# Reading the interface of a minibinder for ribonuclease P protein

The target is the ribonuclease P protein component from Nitrosomonadales: MQTLVMLKKTDEFSSVFSFRKRISSHFFVVHYRPSLSPSMRVGFVVAKKVAKHAVERNYMRRVLREVCRHGLTVSLTADVVIQVQKKFIKQDFSQVNQELNVILNKIQKKLNGE

The starting design is a 63-residue minibinder: NEEEVLELFQDVFVAFANFLRESDDEKKRAEIMRRFKFVVAGIKAGEDGLKILSELLAYVRSQ

Structure prediction before any mutation:
């Protein structure tokens, strides 16, 4: 199980966003940048436009935390902001997990110069 | 409070990300990014985050 470090402050999110690199999927827009940290740092953005009710947004954040702690097959030295662009529910878990792994694999290749 | 600021920040983040993806005017994208960075610096410096994020969100939506 890899250590998961969270981005929490607005300036940390802004730093990732300002790098202007992103990869999109059905459920996500994932923003990223290289990091000096030895571990991946991850932030989640789940805005009201995607899901009106806080319980729905909190559910999605919990799923993302679970996927990042236990479901990923890659480890990056990057700061990553996972923006949800479409609401997902329990039935979507397999696709959510697959999409994030595909995106992070692409980010790893891009950061390694591949 | 900080919780409300962080919640509003996520709405602002999405609005900005959408604007930057959809706009083909580099000068407007640069100005929007500058405003976003300025507001984030203000929050870090202890300014009224709810006020400045709300103003920024209204600005982005008017563009």
């Amino acid at each position: 199980m890899q250590t998961l470090v969270m981005l929490k402050k607005t300036d940390e999110f802004s730093s990732v966003f300002s790098f202007r690199k992103r990869i999109s999927s059905h459920f996500f827009v994932v923003h990223y940048r290289p990091s000096l940290s030895p571990s991946m740092r991850v932030g989640f953005v789940v805005a009201k436009k995607v899901a009106k009710h806080a319980v729905e947004r909190n559910y999605m954040r919990r799923v993302l935390r679970e996927v990042c702690r236990h479901g990923l097959t890659v480890s990056l030295t990057a700061d990553v902001v996972i923006q949800v662009q479409k609401k997902f529910i329990k039935q979507d878990f397999s696709q959510v997990n697959q999409e994030l792994n595909v995106i992070l694999n692409k980010i790893q290749k891009k950061l390694n110069g591949e | 409070n900080e919780e409300e600021v962080l919640e509003l920040f996520q709405d602002v983040f999405v609005a900005f990300a959408n604007f930057l993806r959809e706009s083909d005017d580099e000068k407007k994208r640069a100005e929007i990014m500058r405003r976003f960075k300025f507001v984030v610096a203000g929050i870090k410096a202890g300014e009224d985050g709810l006020k400045i994020l709300s103003e920024l969100l209204a600005y982005v939506r008017s563009q």

The site combines the target's helical residues Phe13 and Phe17 with strand residues such as Val45 and Gln83, a loop at Val46 and Ala47, and the positively charged Lys48, Arg57 and Arg61. The binder meets it with helices 1 and 2.

Each design makes one substitution in the running best. All structures and outcomes here are computed predictions, not measurements.

## Asp11Glu

Problem: Does Asp11Glu strengthen or weaken the predicted complex?

Solution: It does neither. On binder helix 1, Asp11 hydrogen-bonds to the backbone of target Lys48. The longer glutamate keeps that bond and adds contact with target Ala47 and Lys48, to no clear benefit, so aspartate stays.

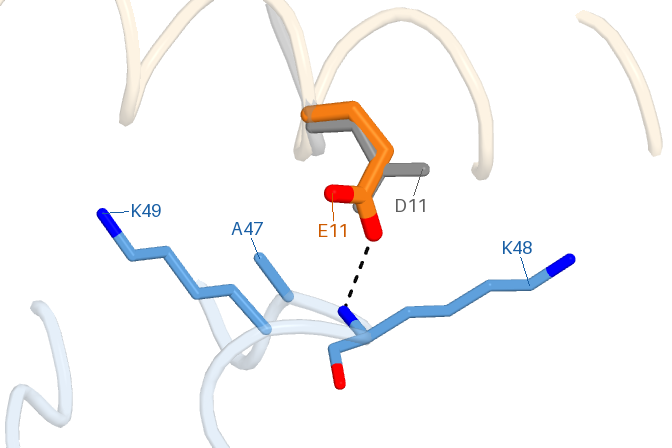
Asp11Glu near target Ala47, Lys48 and Lys49, with the old side chain gray, the new one orange and target residues blue. These views use one predicted model apiece and draw its polar contacts as dashes; the text goes by what most predictions agree on, which may be fewer bonds.

## Gln10Met

Problem: Does Gln10Met leave predicted binding intact?

Solution: No, it severely impairs it. From helix 1, binder Gln10 rests on target Val45 and hydrogen-bonds to Arg61 and the Val46 backbone. The variant cannot be docked reliably, plausibly because methionine lacks a polar tip for those bonds.

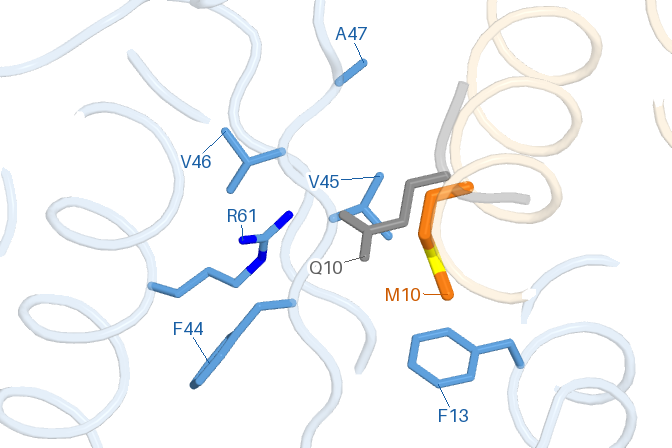
Gln10Met beside target Val45, Val46 and Arg61.

## Phe36Leu

Problem: Is Phe36Leu predicted to bind worse than the running best?

Solution: Yes, it is worse. On helix 2, binder Phe36 lies against target Ser14 and Phe17. Leucine may be too small to cover that surface, though its placement is too uncertain to tell.

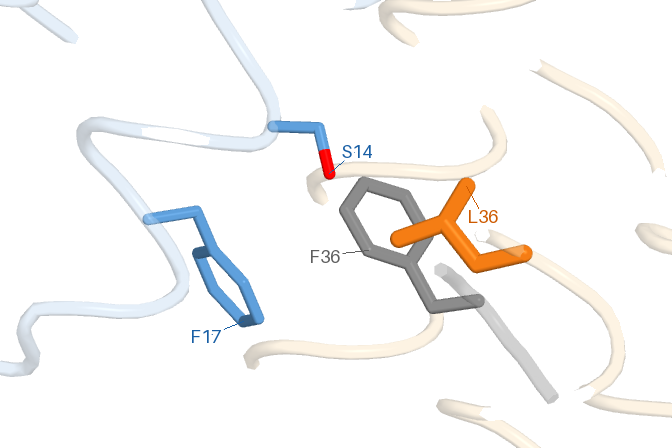
Phe36Leu beside target Ser14 and Phe17.

## Val40Ile

Problem: Is the Val40Ile version expected to be a better binder than the running best?

Solution: No, they are on par. Both residues reach from helix 2 to target Thr10, Asp11 and Ser14. The extra carbon seems to fit without adding much, and valine stays.

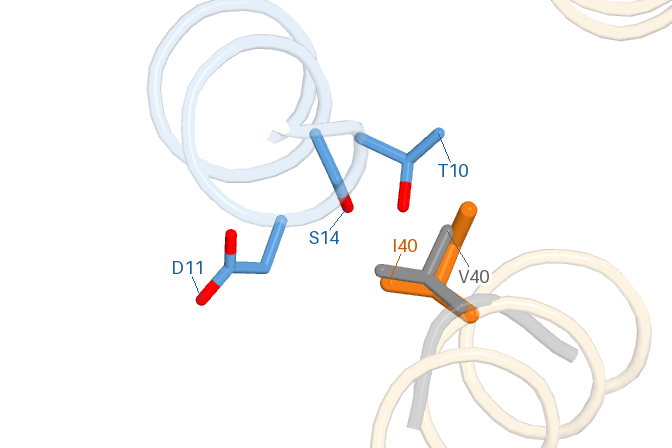
Val40Ile beside target Thr10, Asp11 and Ser14.

## Val40Gln

Problem: Should Val40Gln go forward into affinity maturation?

Solution: No, it is predicted to undermine binding badly. Valine's fit against target Thr10, Asp11 and Ser14 gives way to an uncertain model. Although those neighbors are polar, the spot appears to prefer a compact hydrophobic group to a flexible amide.

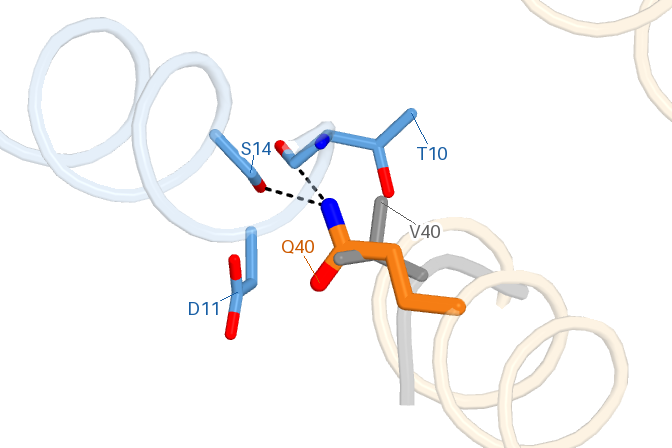
Val40Gln beside target Thr10, Asp11 and Ser14.

## Val14Met

Problem: Does Val14Met strengthen or weaken the modelled complex?

Solution: It weakens it greatly. Binder Val14, on helix 1, sits against target Ala47 and Gln83. No dependable arrangement emerges with methionine, which suggests there is too little room for a long side chain.

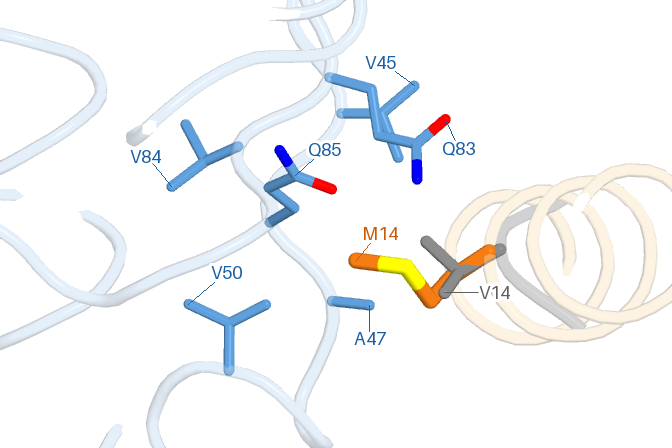
Val14Met among target Val45, Ala47, Gln83 and Gln85.

## Gln10Tyr

Problem: Does predicted binding survive Gln10Tyr?

Solution: No, it falls sharply, and the model is too uncertain to show new contacts. Tyrosine has a hydroxyl, but its bulky ring probably cannot position it to replace glutamine's bonds to target Val46 and Arg61.

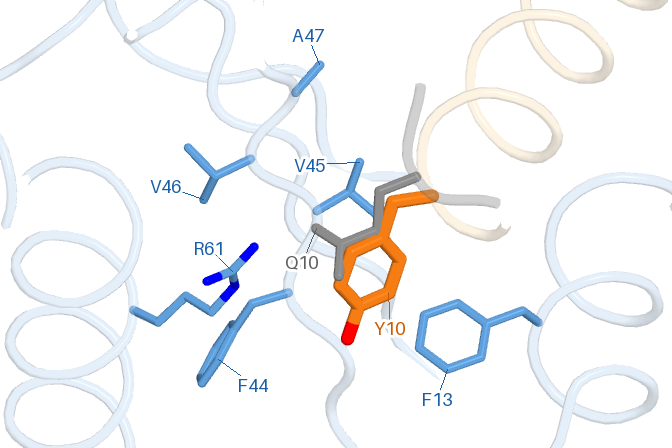
Gln10Tyr beside target Val45, Val46 and Arg61.

## Phe9Leu

Problem: Is Phe9Leu a poorer predicted binder than the running best?

Solution: Yes, by a wide margin. Binder Phe9, on helix 1, presses against target Thr10 and Phe13, whereas the leucine variant finds no convincing fit. Hydrophobicity alone seems unable to replace the broad aromatic ring.

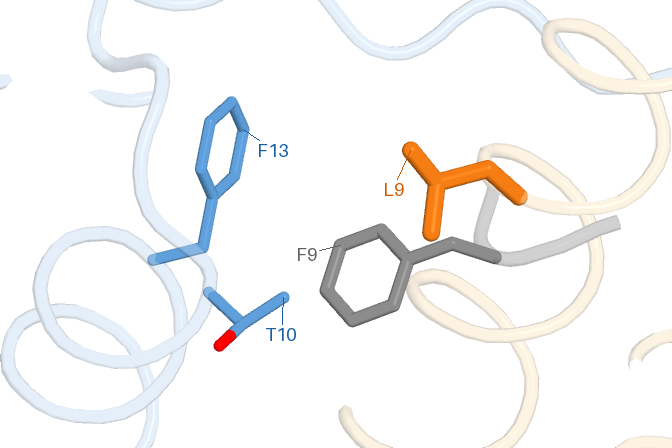
Phe9Leu beside target Thr10 and Phe13.

## Leu6Met

Problem: Is the Leu6Met version expected to outperform the running best?

Solution: Yes, it is a far better predicted binder and becomes the running best. On helix 1, Leu6 only grazes target Lys8 and Thr10, while methionine settles against Thr10 and Phe13. Its flexible, unbranched chain probably reaches hydrophobic surface that leucine misses.

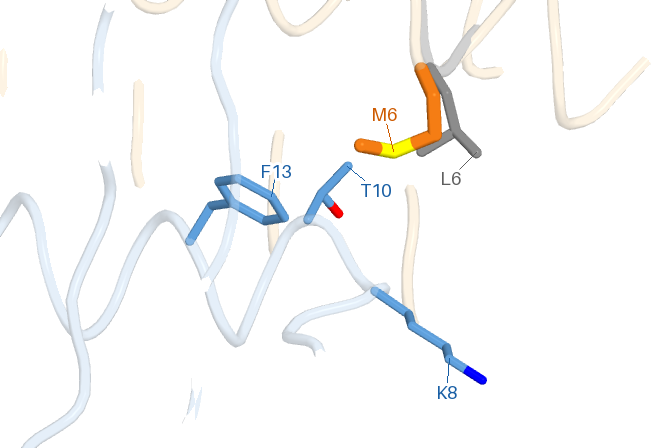
Leu6Met beside target Lys8, Thr10 and Phe13.

## Leu20Gln

Problem: Does Leu20Gln belong in an affinity-maturation round?

Solution: Yes, it boosts predicted binding and is carried forward. Both side chains reach from helix 1 to target Phe17, and binder Phe36 actually loses its contact with that ring. Glutamine may suit a partly exposed position, but the contacts do not explain the gain.

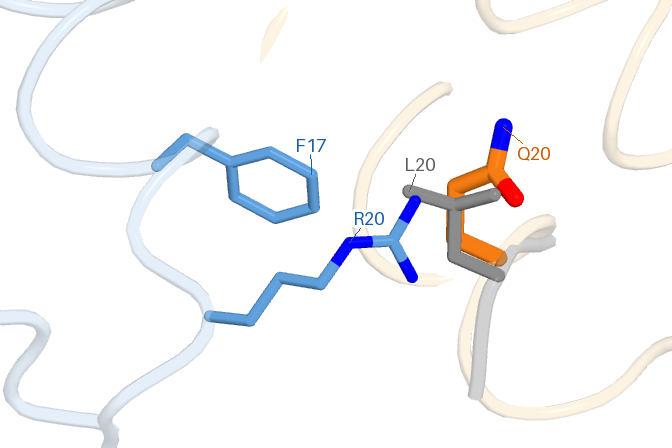
Leu20Gln beside target Phe17 and Arg20.

## Gln10Glu

Problem: Does Gln10Glu tighten or loosen the predicted complex?

Solution: It does neither, so glutamine stays. Glutamate preserves the contact with target Val45 and the bond to the Val46 backbone. It also forms a salt bridge with target Arg61, while binder Glu7 loses its own, perhaps an even trade. Unlike methionine and tyrosine, it shares glutamine's shape and polar tip.

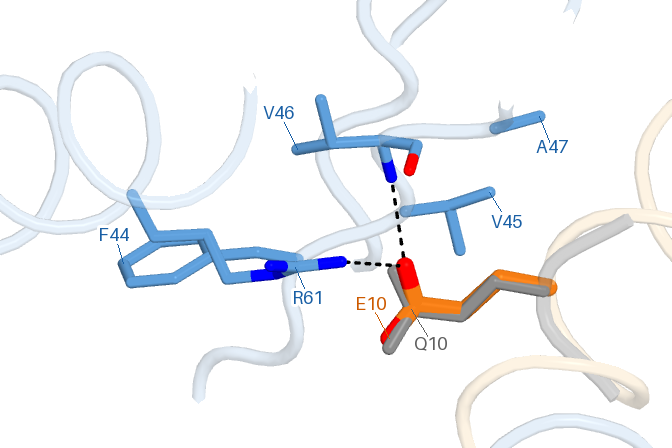
Gln10Glu beside target Val45, Val46 and Arg61.

## Phe13Ile

Problem: Does Phe13Ile in the binder leave modelled binding intact?

Solution: No, it does heavy damage. From helix 1, the ring spans target Phe17, His31, Val45 and Val81. Isoleucine touches target Phe13, Phe17 and Val45 but misses His31 and Val81, likely leaving the pocket underfilled. Contacts also shift elsewhere: binder Glu26 gains a salt bridge to target Arg20, while binder Glu7 loses one to target Arg61.

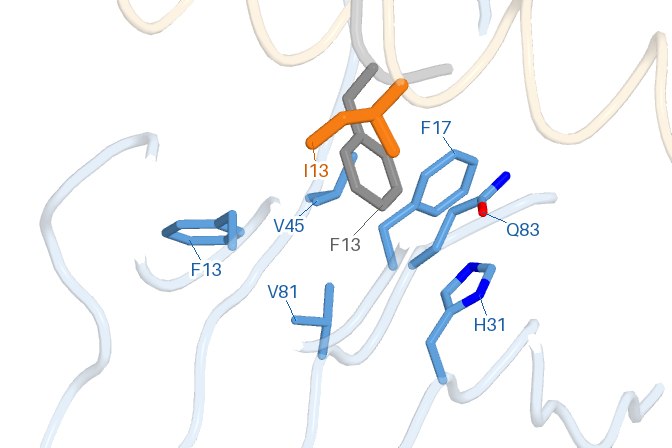
Binder Phe13Ile among target Phe13, Phe17, His31, Val45 and Val81.

## Val14Ser

Problem: Is Val14Ser predicted to bind worse than the running best?

Solution: No, it is better, and it joins the running best. Valine leans on target Ala47 and Gln83, which serine merely brushes. However, binder Asn18 now hydrogen-bonds to target Gln83, and binder Phe13 reaches target Phe13. A smaller residue may let its neighbors settle closer.

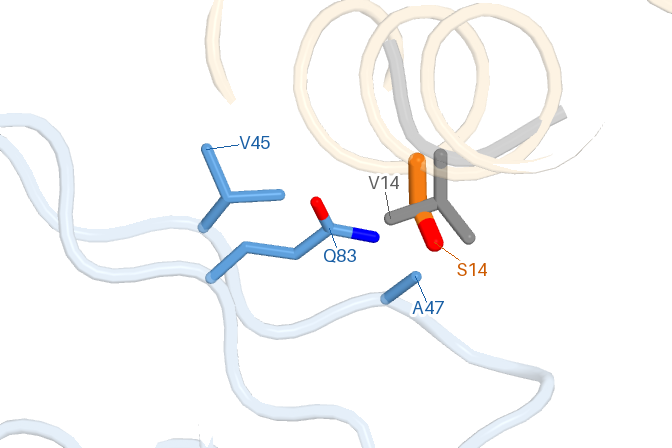
Val14Ser beside target Val45, Ala47 and Gln83.

## Ser14Thr

Problem: Is the Ser14Thr version a better predicted binder than the running best?

Solution: No, they are about level, and serine stays. Threonine's added methyl restores contact with target Ala47 without a clear gain. Since threonine is close to valine in size, polarity may matter here alongside bulk.

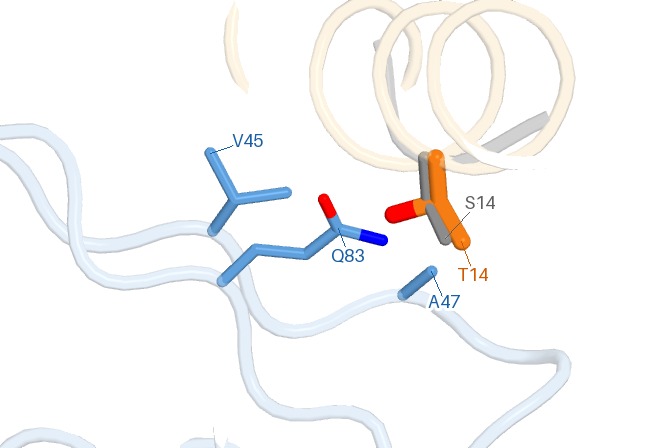
Ser14Thr beside target Val45, Ala47 and Gln83.

## Phe16Val

Problem: Should Phe16Val be included in affinity maturation?

Solution: Yes, it improves computed binding and is kept. Both residues touch target Phe17 from helix 1, but with valine, binder Phe36 regains its contact with that ring. Trimming one aromatic side chain may relieve crowding for another.

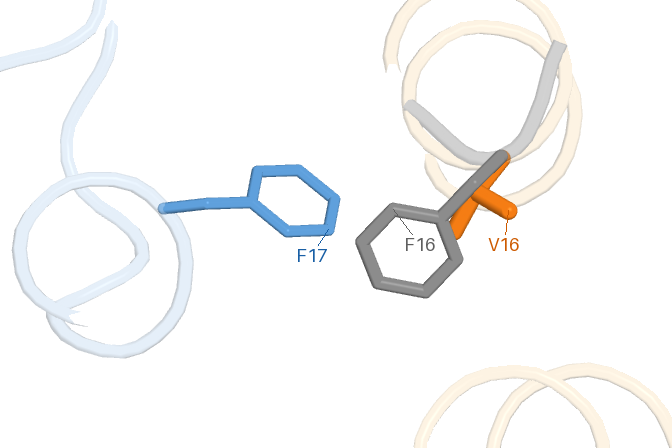
Phe16Val beside target Phe17.

## Arg21Trp

Problem: Does Arg21Trp strengthen or weaken the computed complex?

Solution: It does neither, so arginine stays. Binder Arg21, on helix 1, lies against target Arg22 despite their like charges. Tryptophan keeps the contact and removes the charge, so the repulsion may be minor, or the bulky ring may bring an offsetting cost.

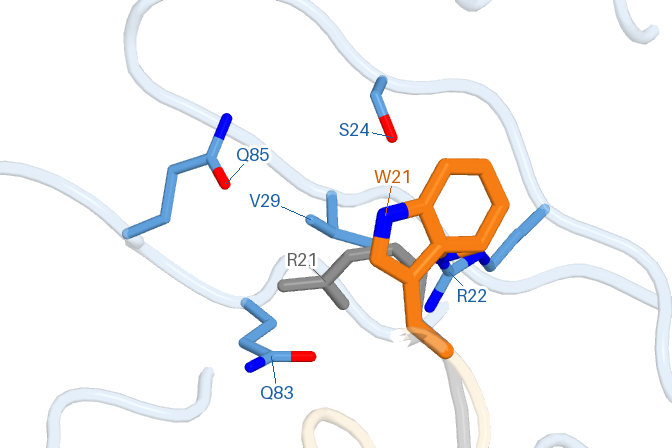
Arg21Trp near target Arg22, Ser24 and Val29.

## Ser14Ala

Problem: Does Ser14Ala preserve predicted binding?

Solution: Yes, it is essentially untouched, and serine is retained. In the current running best, Ser14 hydrogen-bonds to target Gln83, while alanine only skims target Val45, Ala47 and Gln83. The bond therefore looks dispensable when the side chain is this small.

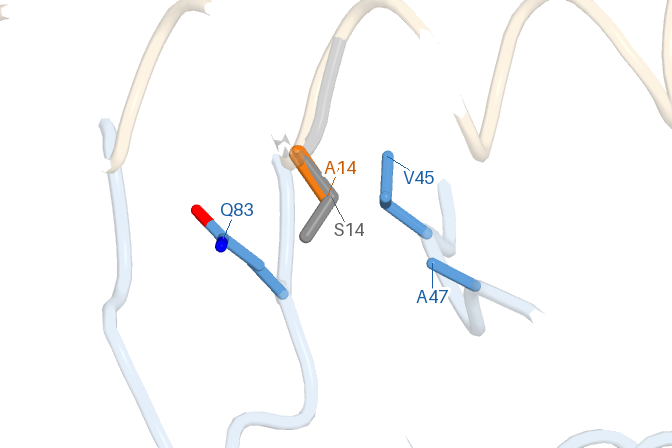
Ser14Ala beside target Val45, Ala47 and Gln83.

## What this target wants

The best design overall carries Leu6Met, Val14Ser, Phe16Val and Leu20Gln. Its interface is modelled with confidence, and it is predicted to bind far better than the start.

Its sequence is: NEEEVMELFQDVFSAVANFQRESDDEKKRAEIMRRFKFVVAGIKAGEDGLKILSELLAYVRSQ

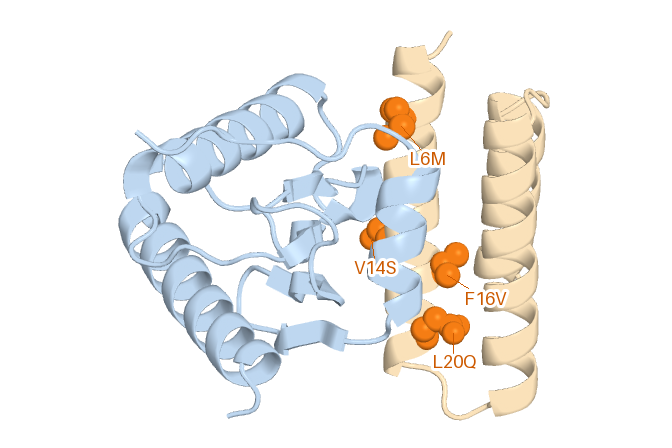
The final complex, with the target pale blue, the binder pale orange and side chains that differ from the start as orange spheres.

The predictions favor a hydrophobic core around target Phe13 and Phe17, built from phenylalanines at binder positions 9, 13 and 36 and a methionine at 6. Position 40 suits a compact hydrophobic residue, valine or isoleucine. Position 10 calls for glutamine or glutamate, which can engage both the target's Val46 backbone and Arg61.

Around that core, they favor serine, alanine or threonine at binder position 14, valine over phenylalanine at 16, and glutamine over leucine at 20. Positions 11 and 21 tolerate the substitutions tried.

They argue against swapping the core rings for smaller aliphatic groups, and against methionine or tyrosine at 10, methionine at 14 and glutamine at 40.